User: The target is the transcriptional repressor NrdR: MHCPFCRHPDSRVVDSRTTDDGTSIRRRRQCPDCSRRFTTVETCSLMVVKRSGVTEPFSRTKVINGVRKACQGRPVTEDALAQLGQRVEEAVRATGSAELTTHDVGLAILGPLQELDLVAYLRFASVYRAFDSLEDFEAAIAELREQTGPPAADDDDREGDVAGSQEDDRGSGGAAQAPEPAHAAD

The starting design is a 69-residue minibinder: GKSREERVKILVELLEEFDDDEDNPLSFYEKEIKKAAKKAKKKGSKEAIKALEIAIVKYFKFLRKLIQI

Here is the predicted structure of the unmutated complex.
Amino acid sequence: MHCPFCRHPDSRVVDSRTTDDGTSIRRRRQCPDCSRRFTTVETCSLMVVKRSGVTEPFSRTKVINGVRKACQGRPVTEDALAQLGQRVEEAVRATGSAELTTHDVGLAILGPLQELDLVAYLRFASVYRAFDSLEDFEAAIAELREQTGPPAADDDDREGDVAGSQEDDRGSGGAAQAPEPAHAAD
Amino acid sequence: GKSREERVKILVELLEEFDDDEDNPLSFYEKEIKKAAKKAKKKGSKEAIKALEIAIVKYFKFLRKLIQI
């Protein structure tokens, strides 16, 4: 890394420590040329490419704000929104990618939002999938009814698709992983 | 697939299952859709179904302005 004072192309790390939240490494660096010290903060890179082509850091707060607008008038608490925002960030970071599109972020929101509130889900999905017609809305509703199970026994559907994939434990422990719920109740 | 009448019935049933608070701008559009859907279900006329489509398109346009990520 170039020295911000004299532009020497290198510096030595003289101290490192993890920030209090565990997400960053703060490093003290010293330039071998001008001897000045400076601090750098190292984070896992996660950038979102907007439709304009502009790239910005992923923001849990922007996810929560967008979802809150979809939840207007719904019985959804701020604690539930915060938990959704955390789940979305965890999902997008688990991909290991340094860069996401707004499509990838939207896709990560749909599942948790469907579990939280179906009306908010439909509102959000209409924007995410750019619904333009009654048919688009009807198709989304029909998909939801198939996932919650039809009341009639008329089965060409894939119920029973909740068979869990094996999850590897990578030393961070199995985390507070909730048991997979059974099929959605009728 | 499904006939237009069946699709309107499914929409009406879903909207009735998800009661909304009356005090937000979305409830205006959702009430207009619900009213138009019930008329389309009862009458089945081309005019009633077109009114439902217009109400739904207005709703989607409002949602696009409201929800930004």

Where does it sit on the target?

Advisor: All structures and binding changes here come from computational prediction, with nothing measured in the lab. The binder's third helix lies along target R123, V127, F131, L134 and F137, while its first helix reaches target L122, E138, I141 and R145. The second helix meets target Q72 and R123, and the C-terminal tail rests against target I109 and F124. Each candidate is compared with the template, meaning the best design so far.

User: What does I69→Q do, at the tip of the binder's tail?

Advisor: It is predicted to weaken binding greatly. Isoleucine sits against target I109 and F124, whereas the glutamine candidate cannot be placed with confidence. A polar amide probably suits that hydrophobic patch poorly.

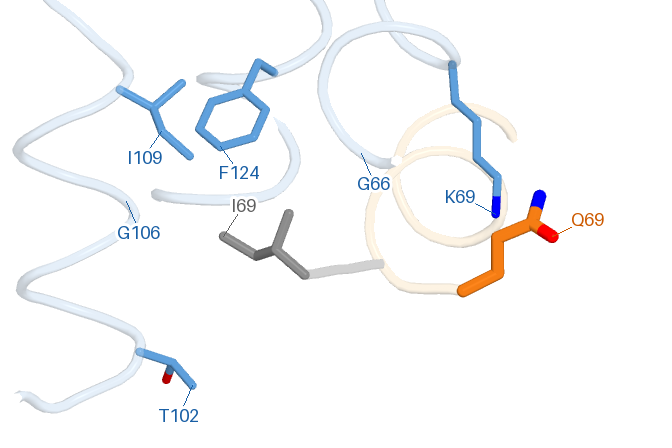
I69→Q laid onto the template's pose, with the old side chain gray, the new one orange and target residues, including I109 and F124, blue. The close-ups each come from a single predicted structure, whose polar contacts are dashed; the text goes by what most predictions agree on, which may be fewer bonds.

User: And I69→Q together with L63→N in helix 3?

Advisor: The predicted effect is again strongly negative. Binder L63 leans on target R123 in the template, but this candidate has no reliable pose. Since I69→Q does similar damage alone, the pair says little about asparagine at 63.

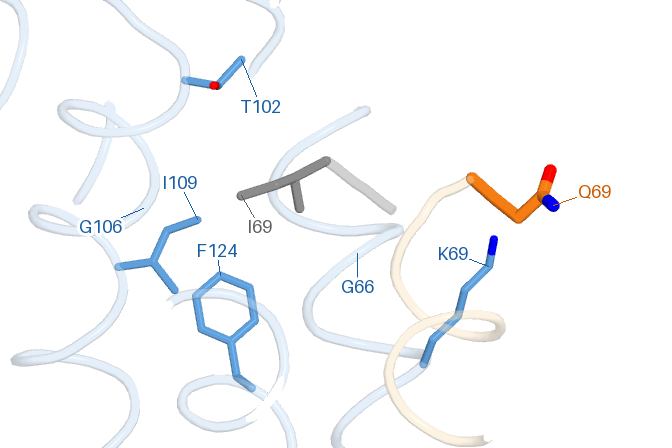
I69→Q from the paired swap, overlaid on the template's pose near target I109 and F124.

User: What about F18→M and D20→M, in the loop after helix 1?

Advisor: The modelled interface deteriorates. Methionine at 18 keeps phenylalanine's contact with target V119, and position 20, previously without a steady partner, only grazes target R74. Losing the aromatic ring may matter, but the two swaps cannot be separated.

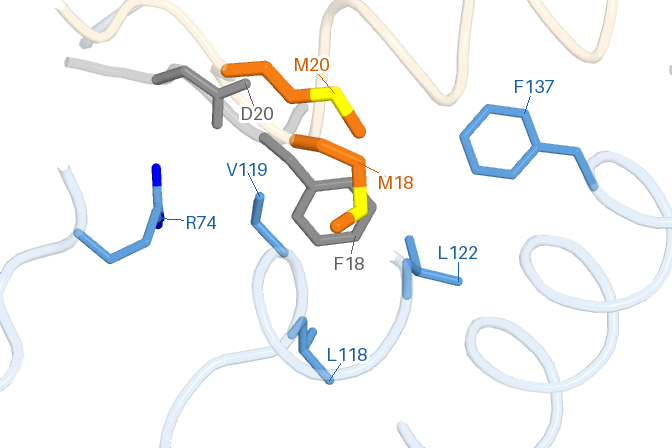
F18→M and D20→M near target R74 and V119, with the old binder laid onto the new pose.

User: How does D20→L in that loop fare with L63→A in helix 3?

Advisor: The pair is predicted to be highly deleterious. In the template, D20 has no lasting contact and L63 meets target R123. The candidate's placement is too uncertain to show whether the added hydrophobic group or the shortened side chain is responsible.

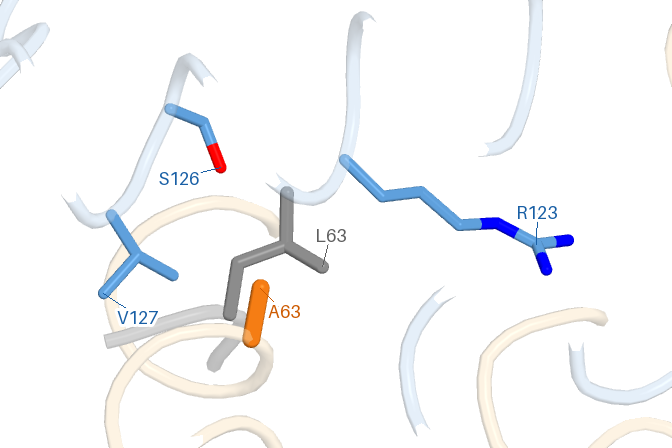
L63→A beside target R123, S126 and V127.

User: What happens with I56→V, in helix 3?

Advisor: It is predicted to strengthen binding, and this candidate becomes the template. Valine touches target L134 and F137 just as isoleucine does, while the binder shifts. The changed shape may let the helix settle better, though the contacts show no clear cause.

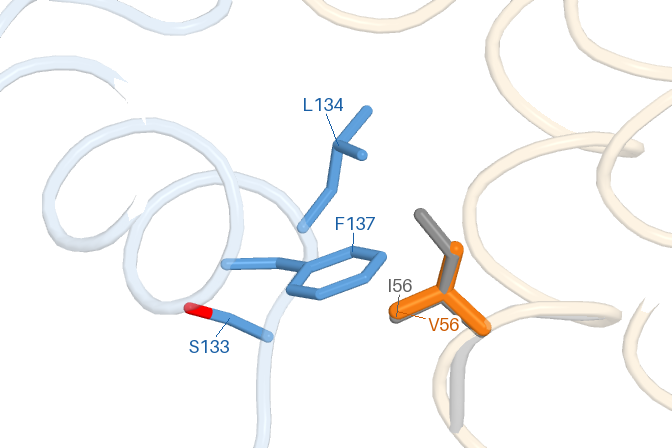
I56→V near target L134 and F137, with the old binder laid onto the new pose.

User: And N24→Y, in the loop before helix 2?

Advisor: The swap is predicted to be neutral, so it is not kept. Asparagine only brushes target Q72 and G73, while tyrosine lies against them. Binder P25 and L26 also gain contacts with target Q72, but binder I67 loses target R123, which may offset the gains.

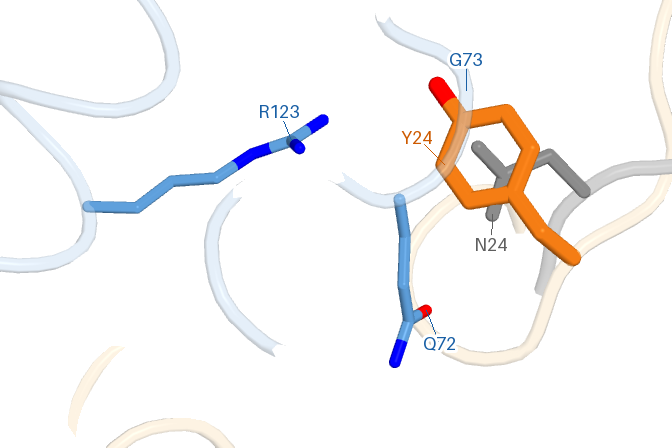
N24→Y beside target Q72, G73 and R123.

User: What does E53→I do in helix 3?

Advisor: The modelled interface deteriorates sharply. Isoleucine retains the contact with target L134 and removes a negative charge close to target E135, which gains a salt bridge to binder R7. These changes do not explain the loss. The position may prefer a polar side chain.

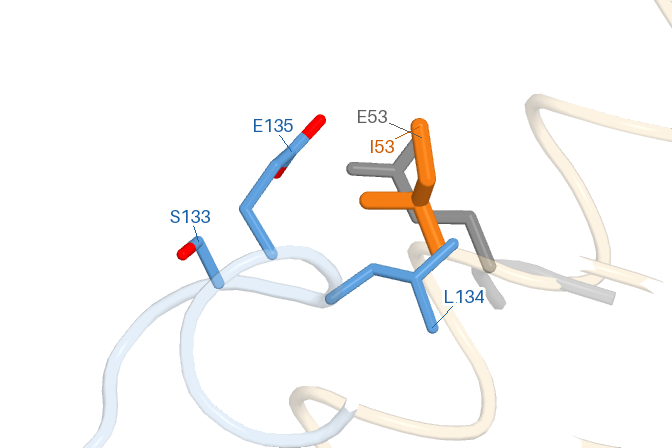
E53→I next to target S133, L134 and E135.

User: How about I67→L, in the tail?

Advisor: This is predicted to weaken binding. Isoleucine touches target K69, A70, R123, F124 and V127, and leucine loses R123 and F124 from that set. The two are equal in size, so the location of the branch probably matters.

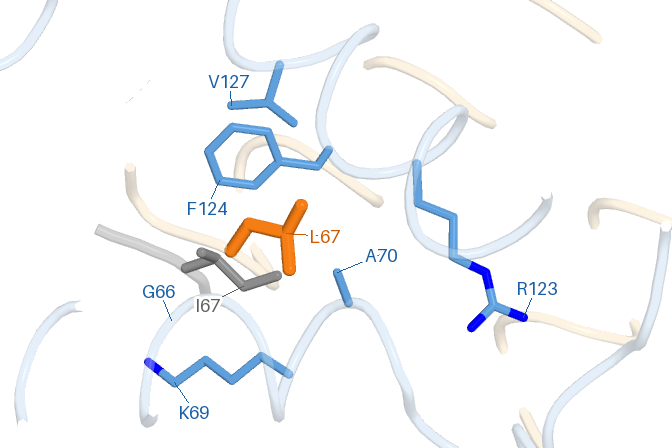
I67→L among target K69, A70, R123, F124 and V127.

User: And L52→Y, in helix 3?

Advisor: The candidate is inferior by the score. Tyrosine preserves leucine's packing against target L134 and adds a hydrogen bond to target E138, so no lost contact accounts for it. The binder does shift, perhaps to accommodate the larger ring.

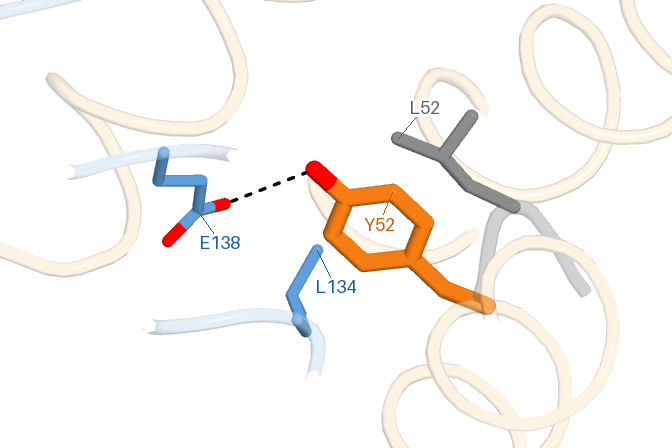
L52→Y beside target L134 and E138.

User: What comes of E13→L in helix 1 with F60→Y in helix 3?

Advisor: The predicted effect is negative. Leucine at 13 has no steady contact, giving up glutamate's salt bridge to target R145 along with its proximity to the like-charged target D155. Tyrosine at 60 keeps target S126, F131, D132 and F137, adds S133, and hydrogen-bonds to the backbone of S133 and F137. The cost could lie in the lost bridge or in burying a hydroxyl.

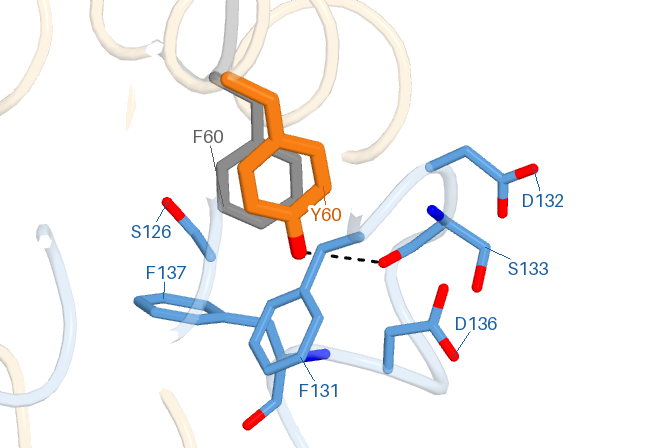
F60→Y among target S126, F131, D132, S133 and F137.

User: What about R7→G, in helix 1?

Advisor: Predicted binding is about the same, and the template stands. Arginine lies against target E138, which glycine scarcely reaches. New contacts from binder R4 to target L134 and from binder I10 to target I141 may compensate.

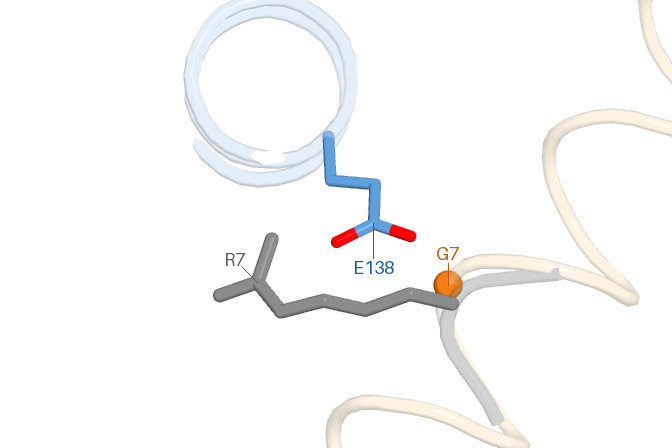
R7→G near target E138, with the old binder laid onto the new pose.

User: And I67→Y with Q68→H, both in the tail?

Advisor: Together they are predicted to weaken binding severely. Of isoleucine's partners, tyrosine keeps only target V127, and histidine loses glutamine's faint touch on target K62 and G66. Binder I69 also comes off target F124. As with I67→L, the tail seems sensitive to shape, though histidine may share the blame.

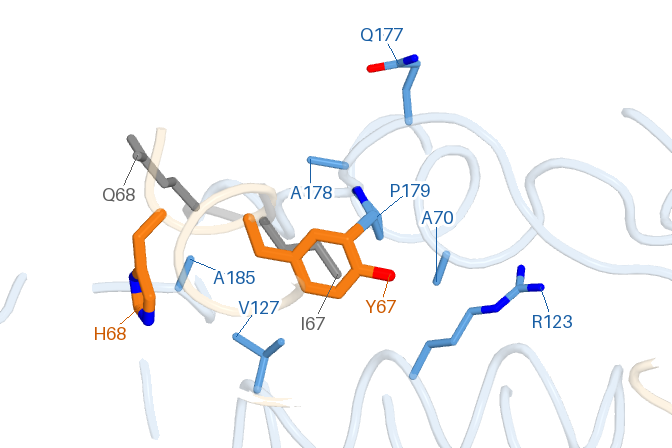
I67→Y and Q68→H near target A70, R123 and V127, with the old binder laid onto the new pose.

User: What does K2→Y do, near the binder's N-terminus?

Advisor: The candidate is roughly level by the score and is set aside. Lysine skims target E167 and D168, whereas tyrosine hydrogen-bonds to target R145. A bond from a probably mobile chain end may be worth little.

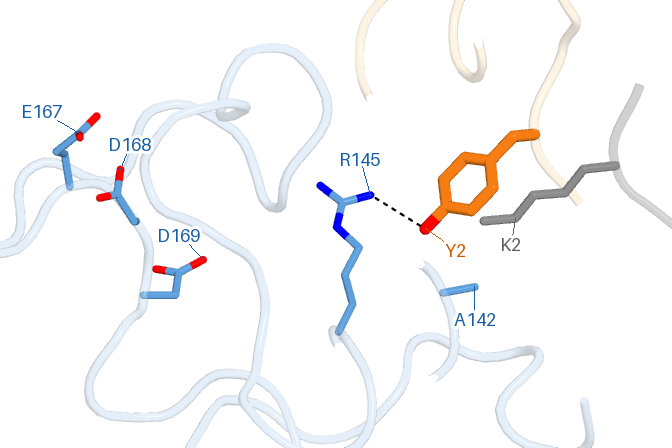
K2→Y with target R145, E167 and D168.

User: How does L63→N fare alone, in helix 3?

Advisor: The modelled interface improves, and N63 joins V56 in the template. Leucine's packing against target R123 gives way to a hydrogen bond with target S126. Binder Y59 also gains target F137, and binder F60 gains target S133. An amide plausibly suits the serine hydroxyl, a benefit that I69→Q may mask in the earlier pair.

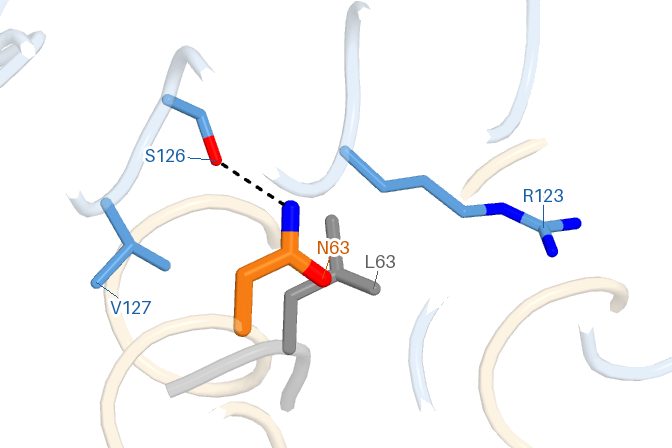
L63→N beside target R123, S126 and V127.

User: And E30→F, in helix 2?

Advisor: It is predicted to be neutral, so glutamate stays. The salt bridge to target R123 is traded for ring packing against target F137. Helix 1 gains contacts with target E135, E138 and A142, while binder I69 loses target T102 and I109, so the changes may cancel.

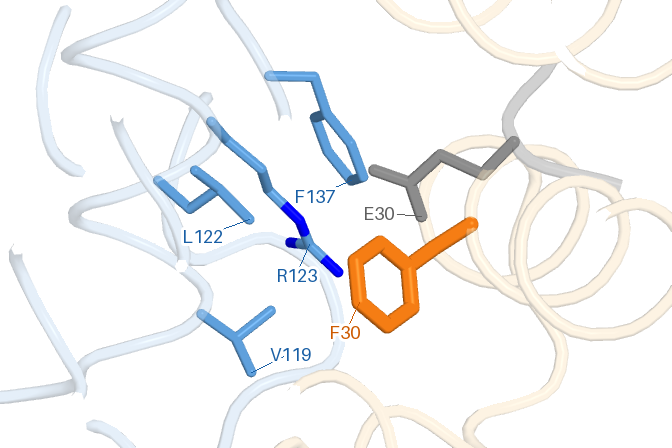
E30→F near target R123 and F137.

User: What about E17→K in helix 1 with V56→L in helix 3?

Advisor: The pair is predicted to be beneficial, and both swaps enter the template. Position 17 exchanges a salt bridge with target R145 for packing against target L118, and leucine at 56 keeps target L134 and F137. Binder R4 gains a salt bridge to target E138, and binder E53 a hydrogen bond to the backbone of target L134, while binder Y59 leaves target F137. The shifted pose may be what helps, but neither swap can take sole credit.

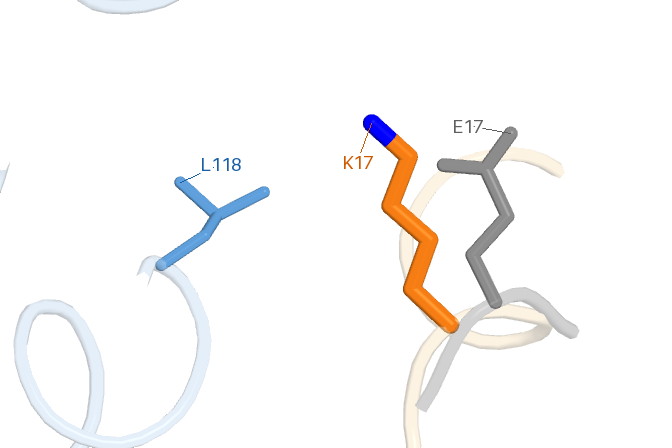
E17→K near target L118, with the old binder laid onto the new pose.

User: What happens with E53→P, in helix 3?

Advisor: That candidate is far inferior by the score. Glutamate touches target L134 and bonds to its backbone, while proline makes no steady contact. Binder R4 also loses target E138, and binder L14 loses target L122. Proline lacks a backbone NH and probably distorts the helix.

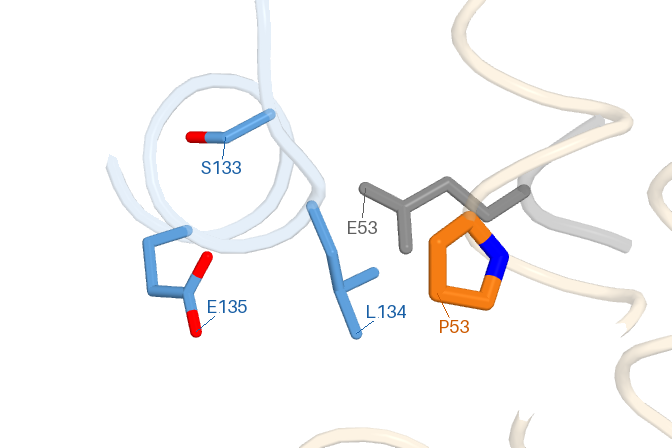
E53→P next to target S133, L134 and E135.

User: And L14→F in helix 1 with E53→R in helix 3?

Advisor: The predicted effect is positive, and both are kept. Phenylalanine retains leucine's contacts with target L122 and I141 and extends to L144. Arginine still touches target L134 and, although the backbone hydrogen bond goes, replaces a like-charge approach to target E135 with a salt bridge. Binder L15 also gains target F137. Fuller packing and matched charges are both plausible causes, and neither is isolated.

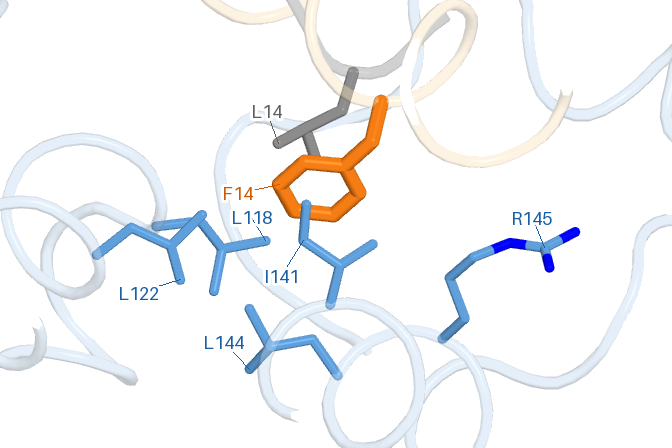
L14→F among target L122, I141 and L144.

User: Which design is best overall?

Advisor: The one carrying L14→F, E17→K, E53→R, I56→L and L63→N relative to the start. It is predicted to bind far better than the starting design, with a confidently modelled interface.

Its sequence is: GKSREERVKILVEFLEKFDDDEDNPLSFYEKEIKKAAKKAKKKGSKEAIKALRIALVKYFKFNRKLIQI

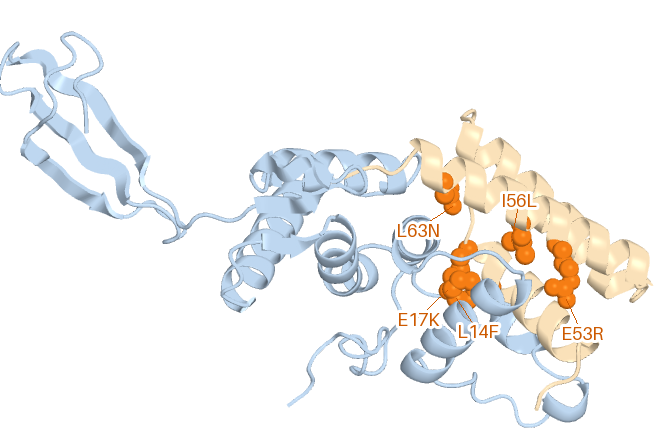
The whole final complex, with the target pale blue, the binder pale orange and side chains that differ from the start as orange spheres.

User: What does this target want from a binder?

Advisor: The predictions favor hydrophobic coverage of two patches. Binder L11, F14, L15, L52, L56 and F60 cover the one formed by target L122, L134, F137, I141 and L144. The tail isoleucines, 67 and 69, cover the other, around target I109, F124 and V127.

Around these patches, the predictions favor matched polar groups: asparagine at 63 for target S126 and, less certainly, arginine at 53 for target E135. Binder R4 and R7 pair with target E138, and binder E30 with target R123, though positions 7 and 30 tolerate the swaps tried.

They argue against glutamine at 69, leucine at 67, tyrosine at 52, and isoleucine or proline at 53. Extra contacts from loop positions 2 and 24 bring no predicted gain.